# Side-chain changes in a nanobody directed at a transposase zinc-finger protein

A phenylalanine on a loop, with an isoleucine beside it and charged residues nearby, marks the site examined here. The target is an IS204/IS1001/IS1096/IS1165 transposase zinc-finger domain-containing protein from Candidatus Competibacteraceae, possibly a single domain of it. All structures are computer models, and effects on binding are predicted from them rather than measured.

Target sequence: MTENEVFEMILGIKEIQVDRVDWQDQSLHIHCSSIFEETLCPHCLKKRQVVNQTYERSFRDLPIAGKEVYVHLNQRQFYCPDCDRYFNESFSFVDPKRTMTRRYERYVYECCKASTIQKISAQEVNAH

Starting nanobody (VHH): QVQLQESGGGLVQPGGSLRLSCAASGLLSGLINASWYRQAPGKERELVATTSIIYDKTQYADSVKGRFTISRDNAKNTVSLQMNSLKPEDTAVYYCNLLLREGRRLTDYWGQGTQVTVSS

Predicted starting complex, target first:
């Protein structure tokens, strides 16, 4: 089992594959790509594969072994000729335009419920 | 390997109802989507309804919205399509489709199809 395959299992995100893992002192950078070659147009539900643009996205995820985790991928914008519209692919693990995964947002929320802002900041900074 | 078997097709008058069922055998641990497609003679196969496990989202073709309902029973490994207010335009062979992630590959599994005929 390769390092990339191990991190794919740890992330547990079904629509992505891990291409590279960069280890840094206090952070782990996991570079991913979508396994979907095609996506459905949200208006006409026909499969589309013509990519108009790509956008680099980075998302803060739950820490692993005390390291901050960042998931990196290129979000694709597709063109639907029948609808004459552009649409961005969706990801199950993050809401549109957010820079944190849903599970990391939940983690921060739960810490906030149980502690002060100072304690939340200290917990996040001291994650090992 | 996953194998799919559709049932519930038949001949029905306009305005009638049919319930299609798709029984799946095998492991569905990597299931991404469950869908129904249809194909009329001489036309491309088109998506009718899909339910995404990953996105927890159900989508319908505009031509069937409000008339068709896709549902899934995890315990029985079945996918169903309730079709109400049927029209002659709904006449087609209906196919069950499951999209699974197997390793780094996406695999479509298809049933054999079931004929739905709506005639006046």
């Amino acid at each position: 089992m390769t390092e990339n395959e191990v991190f794919e299992m740890i992330l547990g995100i079904k629509e992505i594959q891990v291409d590279r893992v960069d280890w840094q002192d206090q952070s782990l950078h996991i570079h991913c790509s979508s396994i979907f070659e095609e996506t459905l147009c949200p208006h006409c539900l026909k499969k589309r594969q013509v990519v108009n643009q790509t956008y680099e996205r980075s998302f803060r995820d739950l820490p692993i072994a005390g390291k901050e985790v960042y998931v990196h991928l290129n979000q694709r914008q597709f063109y639907c000729p029948d609808c004459d519209r552009y649409f961005n692919e969706s990801f199950s693990f993050v809401d549109p335009k957010r820079t944190m995964t849903r599970r990391y947002e939940r983690y921060v929320y739960e810490c906030c419920k149980a502690s002060t802002i100072q304690k939340i900041s200290a917990q996040e900074v001291n994650a090992h | 390997q996953v194998q799919l078997q559709e049932s519930g097709g038949g001949l029905v008058q306009p305005g009638g109802s049919l319930r299609l069922s798709c029984a799946a055998s095998g492991l569905l641990s990597g299931l991404i989507n469950a869908s129904w497609y249809r194909q009329a003679p001489g036309k491309e196969r088109e998506l009718v309804a899909t339910t995404s496990i990953i996105y927890d989202k159900t989508q319908y073709a505009d031509s069937v919205k409000g008339r068709f309902t896709i549902s899934r029973d995890n315990a029985k490994n079945t996918v169903s399509l309730q079709m109400n207010s049927l029209k002659p335009e709904d006449t087609a062979v209906y196919y069950c489709n499951l999209l699974l992630r197997e390793g780094r590959r996406l695999t479509d599994y298809w049933g054999q199809g079931t004929q739905v005929t709506v005639s006046s």

Numbering is sequential along each chain and follows no antibody scheme. Initially, binder Ile32, Ile54 and Leu106 surround target Phe36, while binder Arg101 and Arg104 form salt bridges with target Glu8. Each round alters the best design so far, called the template.

## Round 1: position 55

Following the introduction of histidine in place of Tyr55, the complex shows improved predicted binding. In CDR2, the tyrosine packs against target Ser90, Phe91 and Ser92 and hydrogen-bonds to the Ser90 backbone. Histidine keeps the packing but loses the bond, so the contacts do not explain the gain. This variant becomes the template.

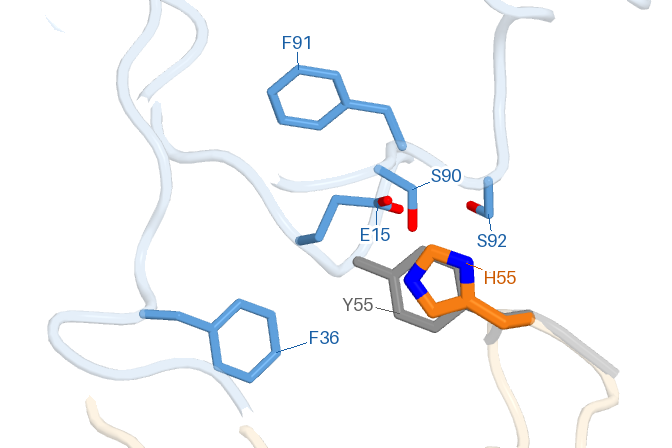
Histidine (orange) in place of Tyr55 (gray), with target residues including Ser90, Phe91 and Ser92 in blue. Here and below, any dashes link polar atoms that lie close in one sampled model; only those that persist from model to model count as bonds in the text.

## Round 2: position 57

Against the target, the variant with isoleucine in place of Lys57 is predicted to perform worse than the template. Neither side chain makes a lasting contact from this CDR2 position, which leaves the decline unexplained. Lysine stays.

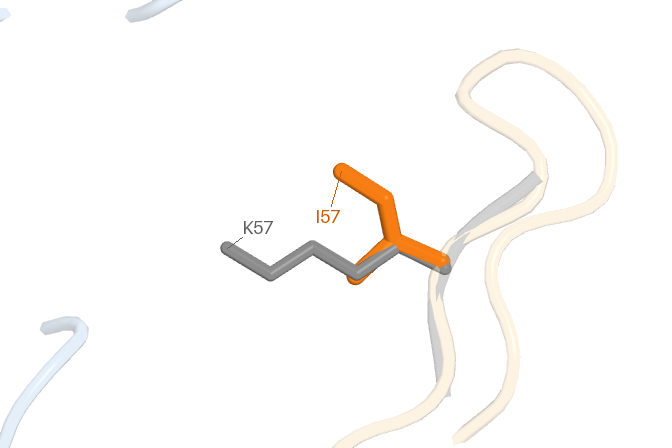
Isoleucine in place of Lys57, with no target residue near enough to draw.

## Round 3: positions 31, 50 and 106

When asparagine in place of Leu31, serine in place of Thr50 and arginine in place of Leu106 are modeled together, the complex is strongly destabilized. Position 31 still grazes target Lys14, and position 50 loses its faint contact with target Leu40. In CDR3, Arg106 retains the packing on target Ile35 and Phe36, adding a hydrogen bond to the Ile35 backbone and a salt bridge with Glu37. Binder Ile54 also gains a backbone hydrogen bond to target Ser92. These additions fail to account for the result, and all three changes are dropped.

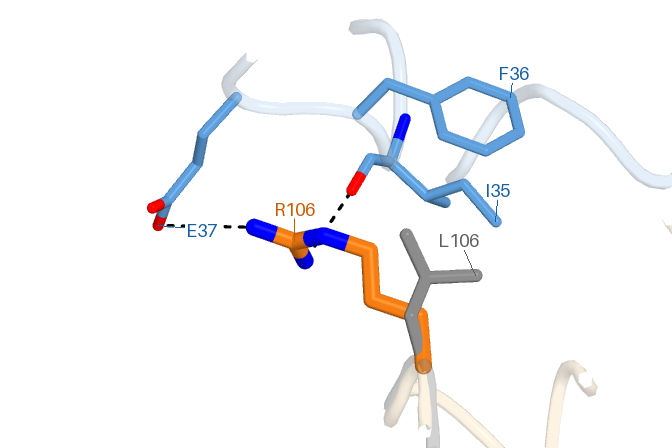
Arginine in place of Leu106, beside target Ile35, Phe36 and Glu37.

## Round 4: position 54

Per the model, binding with glutamate in place of Ile54 moves sharply downward from the template. The isoleucine lies against target Lys14, Glu15 and Phe36. With glutamate, the nanobody docks differently and this residue only brushes target Thr39 and Leu40. An acid plausibly sits poorly between an aromatic ring and another acid, at least with CDR2 otherwise as it stands. The template is retained.

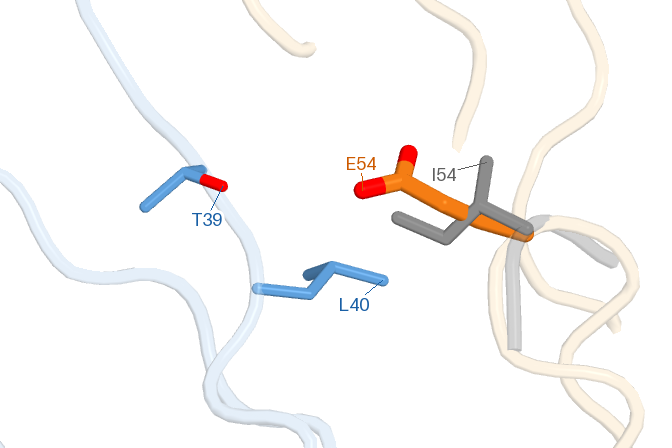
Glutamate in place of Ile54 near target Thr39 and Leu40, with the old binder superposed on the new pose.

## Round 5: positions 52, 54 and 57

The predicted interaction benefits from threonine in place of Ser52, glutamate in place of Ile54 and isoleucine in place of Lys57. Thr52 and Ile57 both pack against target Ser92, where their predecessors had no stable contact, and binder His55 now meets target Arg102. Glu54 gives up the isoleucine's packing and only skims target Lys14 and Ser92.

Two of these changes were unfavorable alone, so the CDR2 residues appear to depend on one another, perhaps letting the loop settle around target Ser92. Thr52 is never tested alone and cannot take sole credit. All three enter the template.

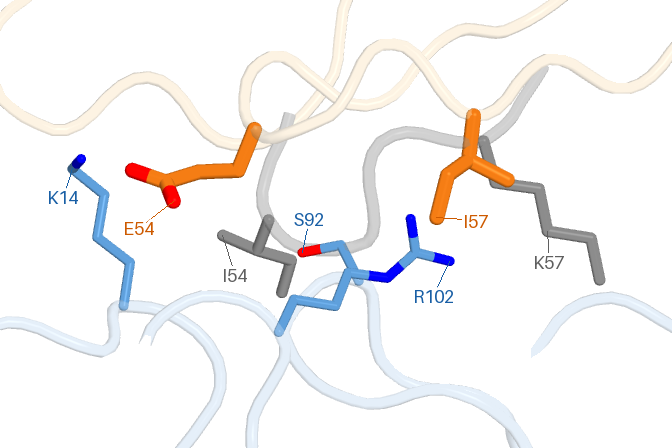
Glutamate in place of Ile54 and isoleucine in place of Lys57 near target Lys14, Ser92 and Arg102, with the old binder superposed on the new pose.

## Round 6: positions 29 and 55

Following the introduction of tyrosine in place of both Ser29 and His55, the complex shows severely impaired predicted binding. The nanobody adopts another pose, and position 29 in CDR1 loses its light touch on target Lys14. Position 55 leaves target Arg102 for Leu40, Pro42 and Ser90, hydrogen-bonding to the Leu40 backbone. Either larger ring could drive the shift, and neither is kept.

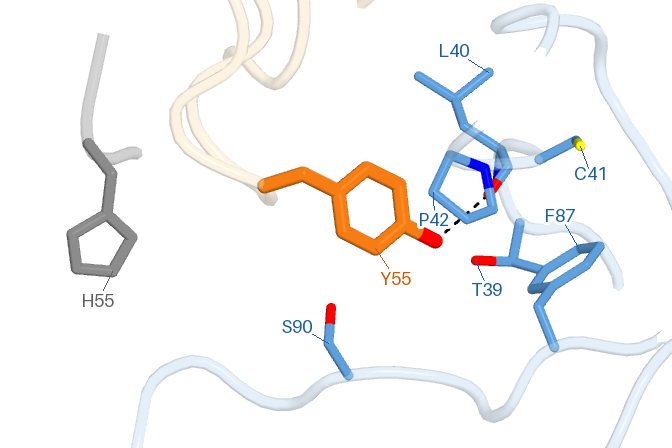
Tyrosine in place of His55 near target Leu40, Pro42 and Ser90, with the old binder superposed on the new pose.

## Round 7: positions 29, 57 and 104

Against the target, the variant with glycine in place of Ser29, leucine in place of Ile57 and methionine in place of Arg104 is predicted to perform far worse than the template. No reliable docking emerges. In the template, CDR3 Arg104 pairs with target Glu8, packs against Gln17 and hydrogen-bonds to the Val18 backbone. Methionine's side chain can reproduce neither polar interaction, making it the likeliest cause, though the other changes may contribute. The template stands.

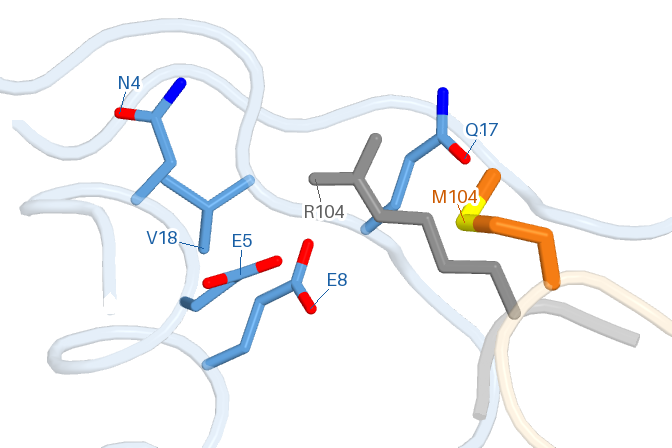
Methionine in place of Arg104, near target Glu8, Gln17 and Val18.

## Round 8: positions 31, 57 and 104

When isoleucine in place of Leu31, valine in place of Ile57 and isoleucine in place of Arg104 are modeled, the complex is greatly destabilized. Its geometry is again uncertain. The first two changes are conservative, whereas the third removes a positive charge facing target Glu8. Suspicion again falls on the missing arginine, and the variant is discarded.

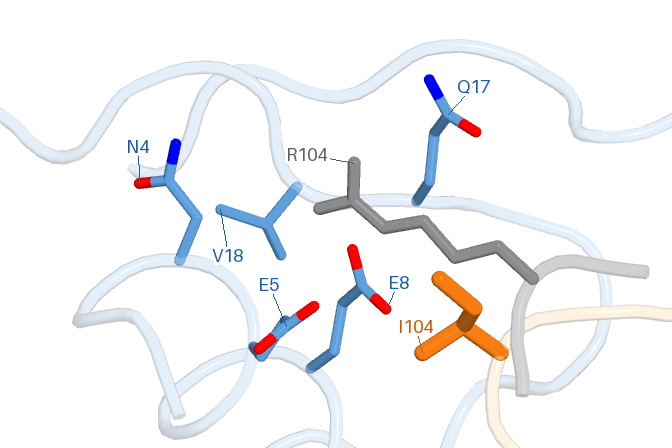
Isoleucine in place of Arg104 near target Glu8, Gln17 and Val18, with the variant superposed on the earlier pose.

## Round 9: positions 31, 50 and 106

Per the model, binding with aspartate in place of Leu31, alanine in place of Thr50 and alanine in place of Leu106 falls far below that of the template. Asp31 remains at the edge of target Lys14 without forming a salt bridge, and Ala50 loses touch with target Leu40. Ala106 still contacts target Ile35 and Phe36, and binder Leu99 joins it on Phe36. Such modest differences do not explain the loss. Positions 31 and 50, also altered in round 3, might help shape the binder itself. Nothing is carried forward.

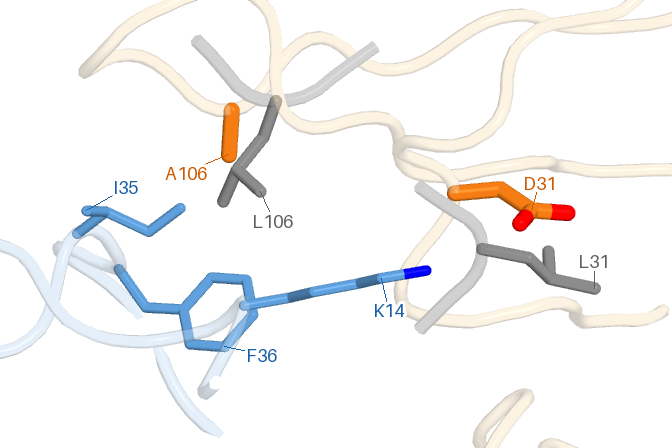
Alanine in place of Leu106 and aspartate in place of Leu31, near target Lys14, Ile35 and Phe36.

## Round 10: position 101

The predicted interaction suffers heavily with tyrosine in place of Arg101. This CDR3 arginine forms a salt bridge with target Glu8, hydrogen-bonds to the backbones of Lys14 and Ile16, and packs against Lys14 and Ile35. With tyrosine the pose changes, and the ring lies against target Phe36 and Glu38, with a hydrogen bond to the Glu38 backbone. This isolated change suggests that arginine's charge and multiple hydrogen-bond donors anchor the nanobody. Arg101 stays.

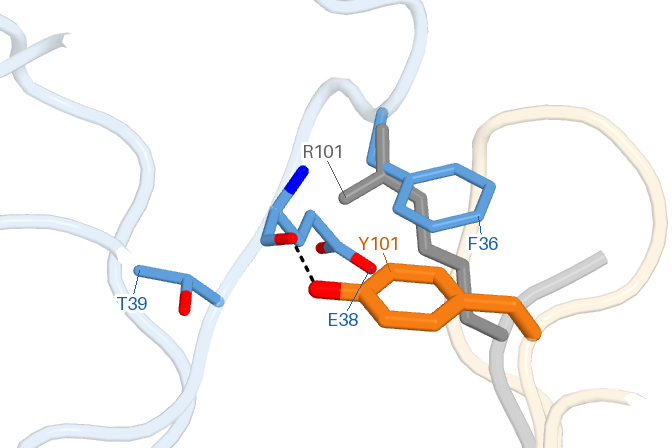
Tyrosine in place of Arg101 near target Phe36 and Glu38, with the old binder superposed on the new pose.

## Round 11: positions 55 and 106

Following the introduction of tyrosine in place of His55 and alanine in place of Leu106, the complex shows improved predicted binding. Tyr55 keeps the contact with target Arg102 and extends to Ser92 and Phe93. Ala106 releases target Ile35 but stays against Phe36. Elsewhere, binder Ser29 and Leu31 gain backbone hydrogen bonds to target Lys14, and binder Asp108 pairs with target Lys47.

The larger ring and smaller CDR3 residue may together allow closer seating. Each appeared earlier in an unfavorable combination, so context evidently matters. Both join the template.

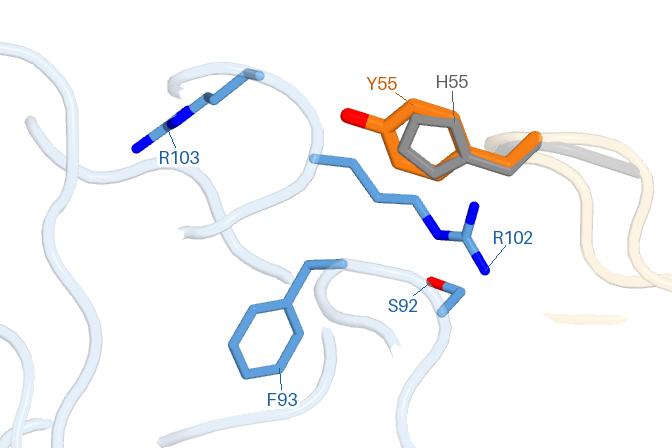
Tyrosine in place of His55, near target Ser92, Phe93 and Arg102.

## Round 12: positions 32, 55 and 104

Against the target, the variant with arginine in place of Ile32, histidine in place of Tyr55 and serine in place of Arg104 is predicted to fare much worse than the template. The model cannot place it with confidence. A positive charge replaces the CDR1 isoleucine that packed against target Lys14 and Phe36, the ring at 55 shrinks, and one partner of target Glu8 disappears. Any of these could contribute, and none is adopted.

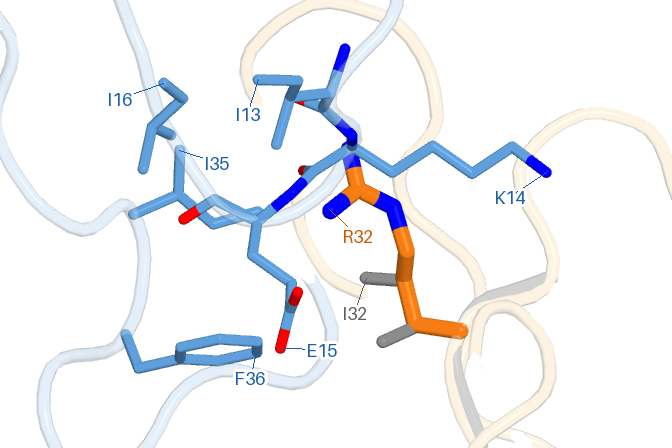
Arginine in place of Ile32 near target Lys14, Glu15 and Phe36, with the variant superposed on the earlier pose.

## Round 13: positions 30 and 32

When tyrosine in place of Gly30 and valine in place of Ile32 are modeled, the complex is markedly destabilized. Tyr30, like the glycine, scarcely reaches target Lys14. The shorter Val32 keeps target Phe36 but loses Lys14. Reduced packing or the loss of glycine's flexibility in CDR1 could be responsible. The template is unchanged.

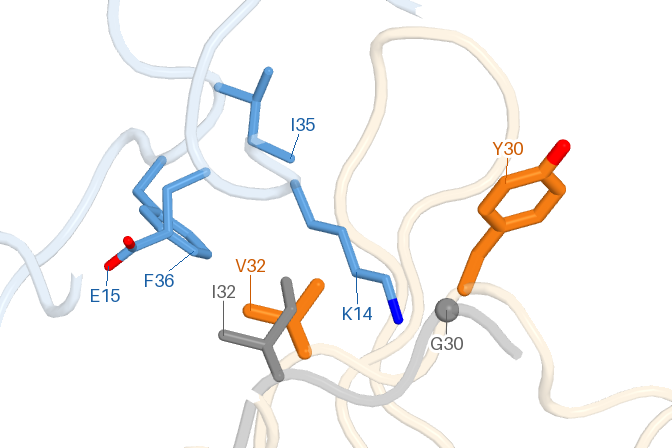
Valine in place of Ile32 and tyrosine in place of Gly30, near target Lys14 and Phe36.

## Round 14: positions 32, 55 and 101

Per the model, binding with valine in place of Ile32, arginine in place of Tyr55 and glutamine in place of Arg101 drops steeply relative to the template. Val32 only grazes target Glu15 and Phe36. Arg55 gains a salt bridge with target Asp95 and hydrogen bonds to the Phe91 and Val94 backbones, but loses Phe93 and sits near the like-charged Arg102. Gln101 keeps its packing, yet trades arginine's salt bridge and backbone bonds for a hydrogen bond to the target Glu15 backbone.

Binder Leu31 also loses its bond to target Lys14, and binder Thr52 and Ile57 leave target Ser92 as Glu54 moves against it. The cost is probably shared, and the changes are set aside.

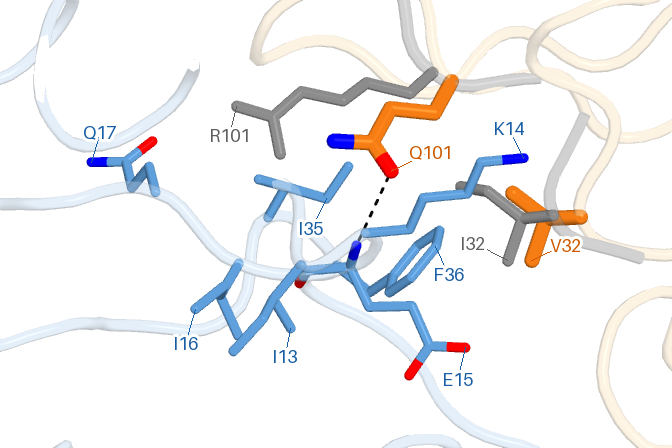
Glutamine in place of Arg101 and valine in place of Ile32, near target Lys14, Glu15, Ile35 and Phe36.

## Round 15: position 106

The predicted interaction suffers greatly with aspartate in place of Ala106. No dependable pose is found. Alanine rests against target Phe36, and a carboxylate there would probably lose hydration beside the ring and might be repelled by nearby target Glu37. Alanine is retained.

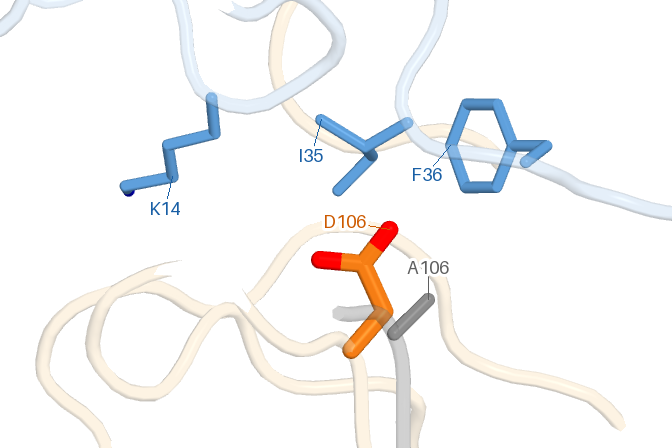
Aspartate in place of Ala106 near target Ile35 and Phe36, with the variant superposed on the earlier pose.

## The resulting design

The best design is the template from round 11, predicted with a confident interface to bind far better than the start. It carries threonine in place of Ser52, glutamate in place of Ile54, isoleucine in place of Lys57 and alanine in place of Leu106.

Final sequence: QVQLQESGGGLVQPGGSLRLSCAASGLLSGLINASWYRQAPGKERELVATTTIEYDITQYADSVKGRFTISRDNAKNTVSLQMNSLKPEDTAVYYCNLLLREGRRATDYWGQGTQVTVSS

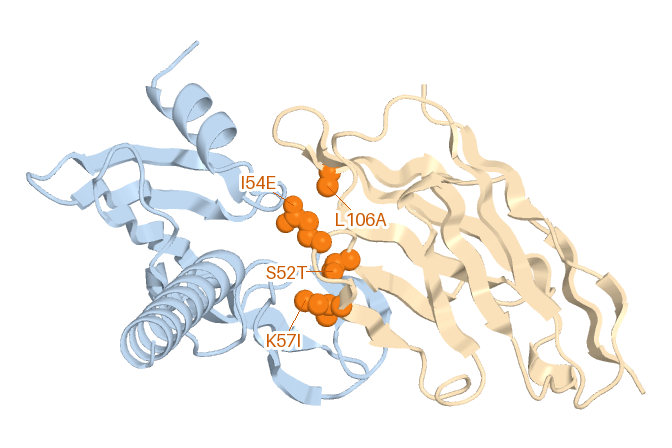
The final complex, with the target pale blue, the binder pale orange and side chains differing from the start as orange spheres.

## What the target asks of a binder

The predictions favor arginines at binder positions 101 and 104, pairing with target Glu8 and hydrogen-bonding to the backbones of target Lys14, Ile16 and Val18. The evidence is direct for 101 and comes only from combined changes for 104. Around target Phe36, they favor nonpolar side chains, with isoleucine at binder position 32 and alanine sufficient at 106.

In CDR2, the favored arrangement is Thr52, Glu54 and Ile57 taken together, with an aromatic ring at 55 against target Ser92, Phe93 and Arg102. Supporting contacts come from the CDR1 backbone at target Lys14, binder Leu47 and Gln59 at target Leu45, and binder Asp108 at target Lys47.

The models argue against removing either arginine, placing an acid at 106, or introducing Glu54 or Ile57 alone. Bulky residues at 29 or 30 and replacements of Leu31 or Thr50 appear only in unfavorable combinations and warrant caution. An added salt bridge does not by itself mean better predicted binding.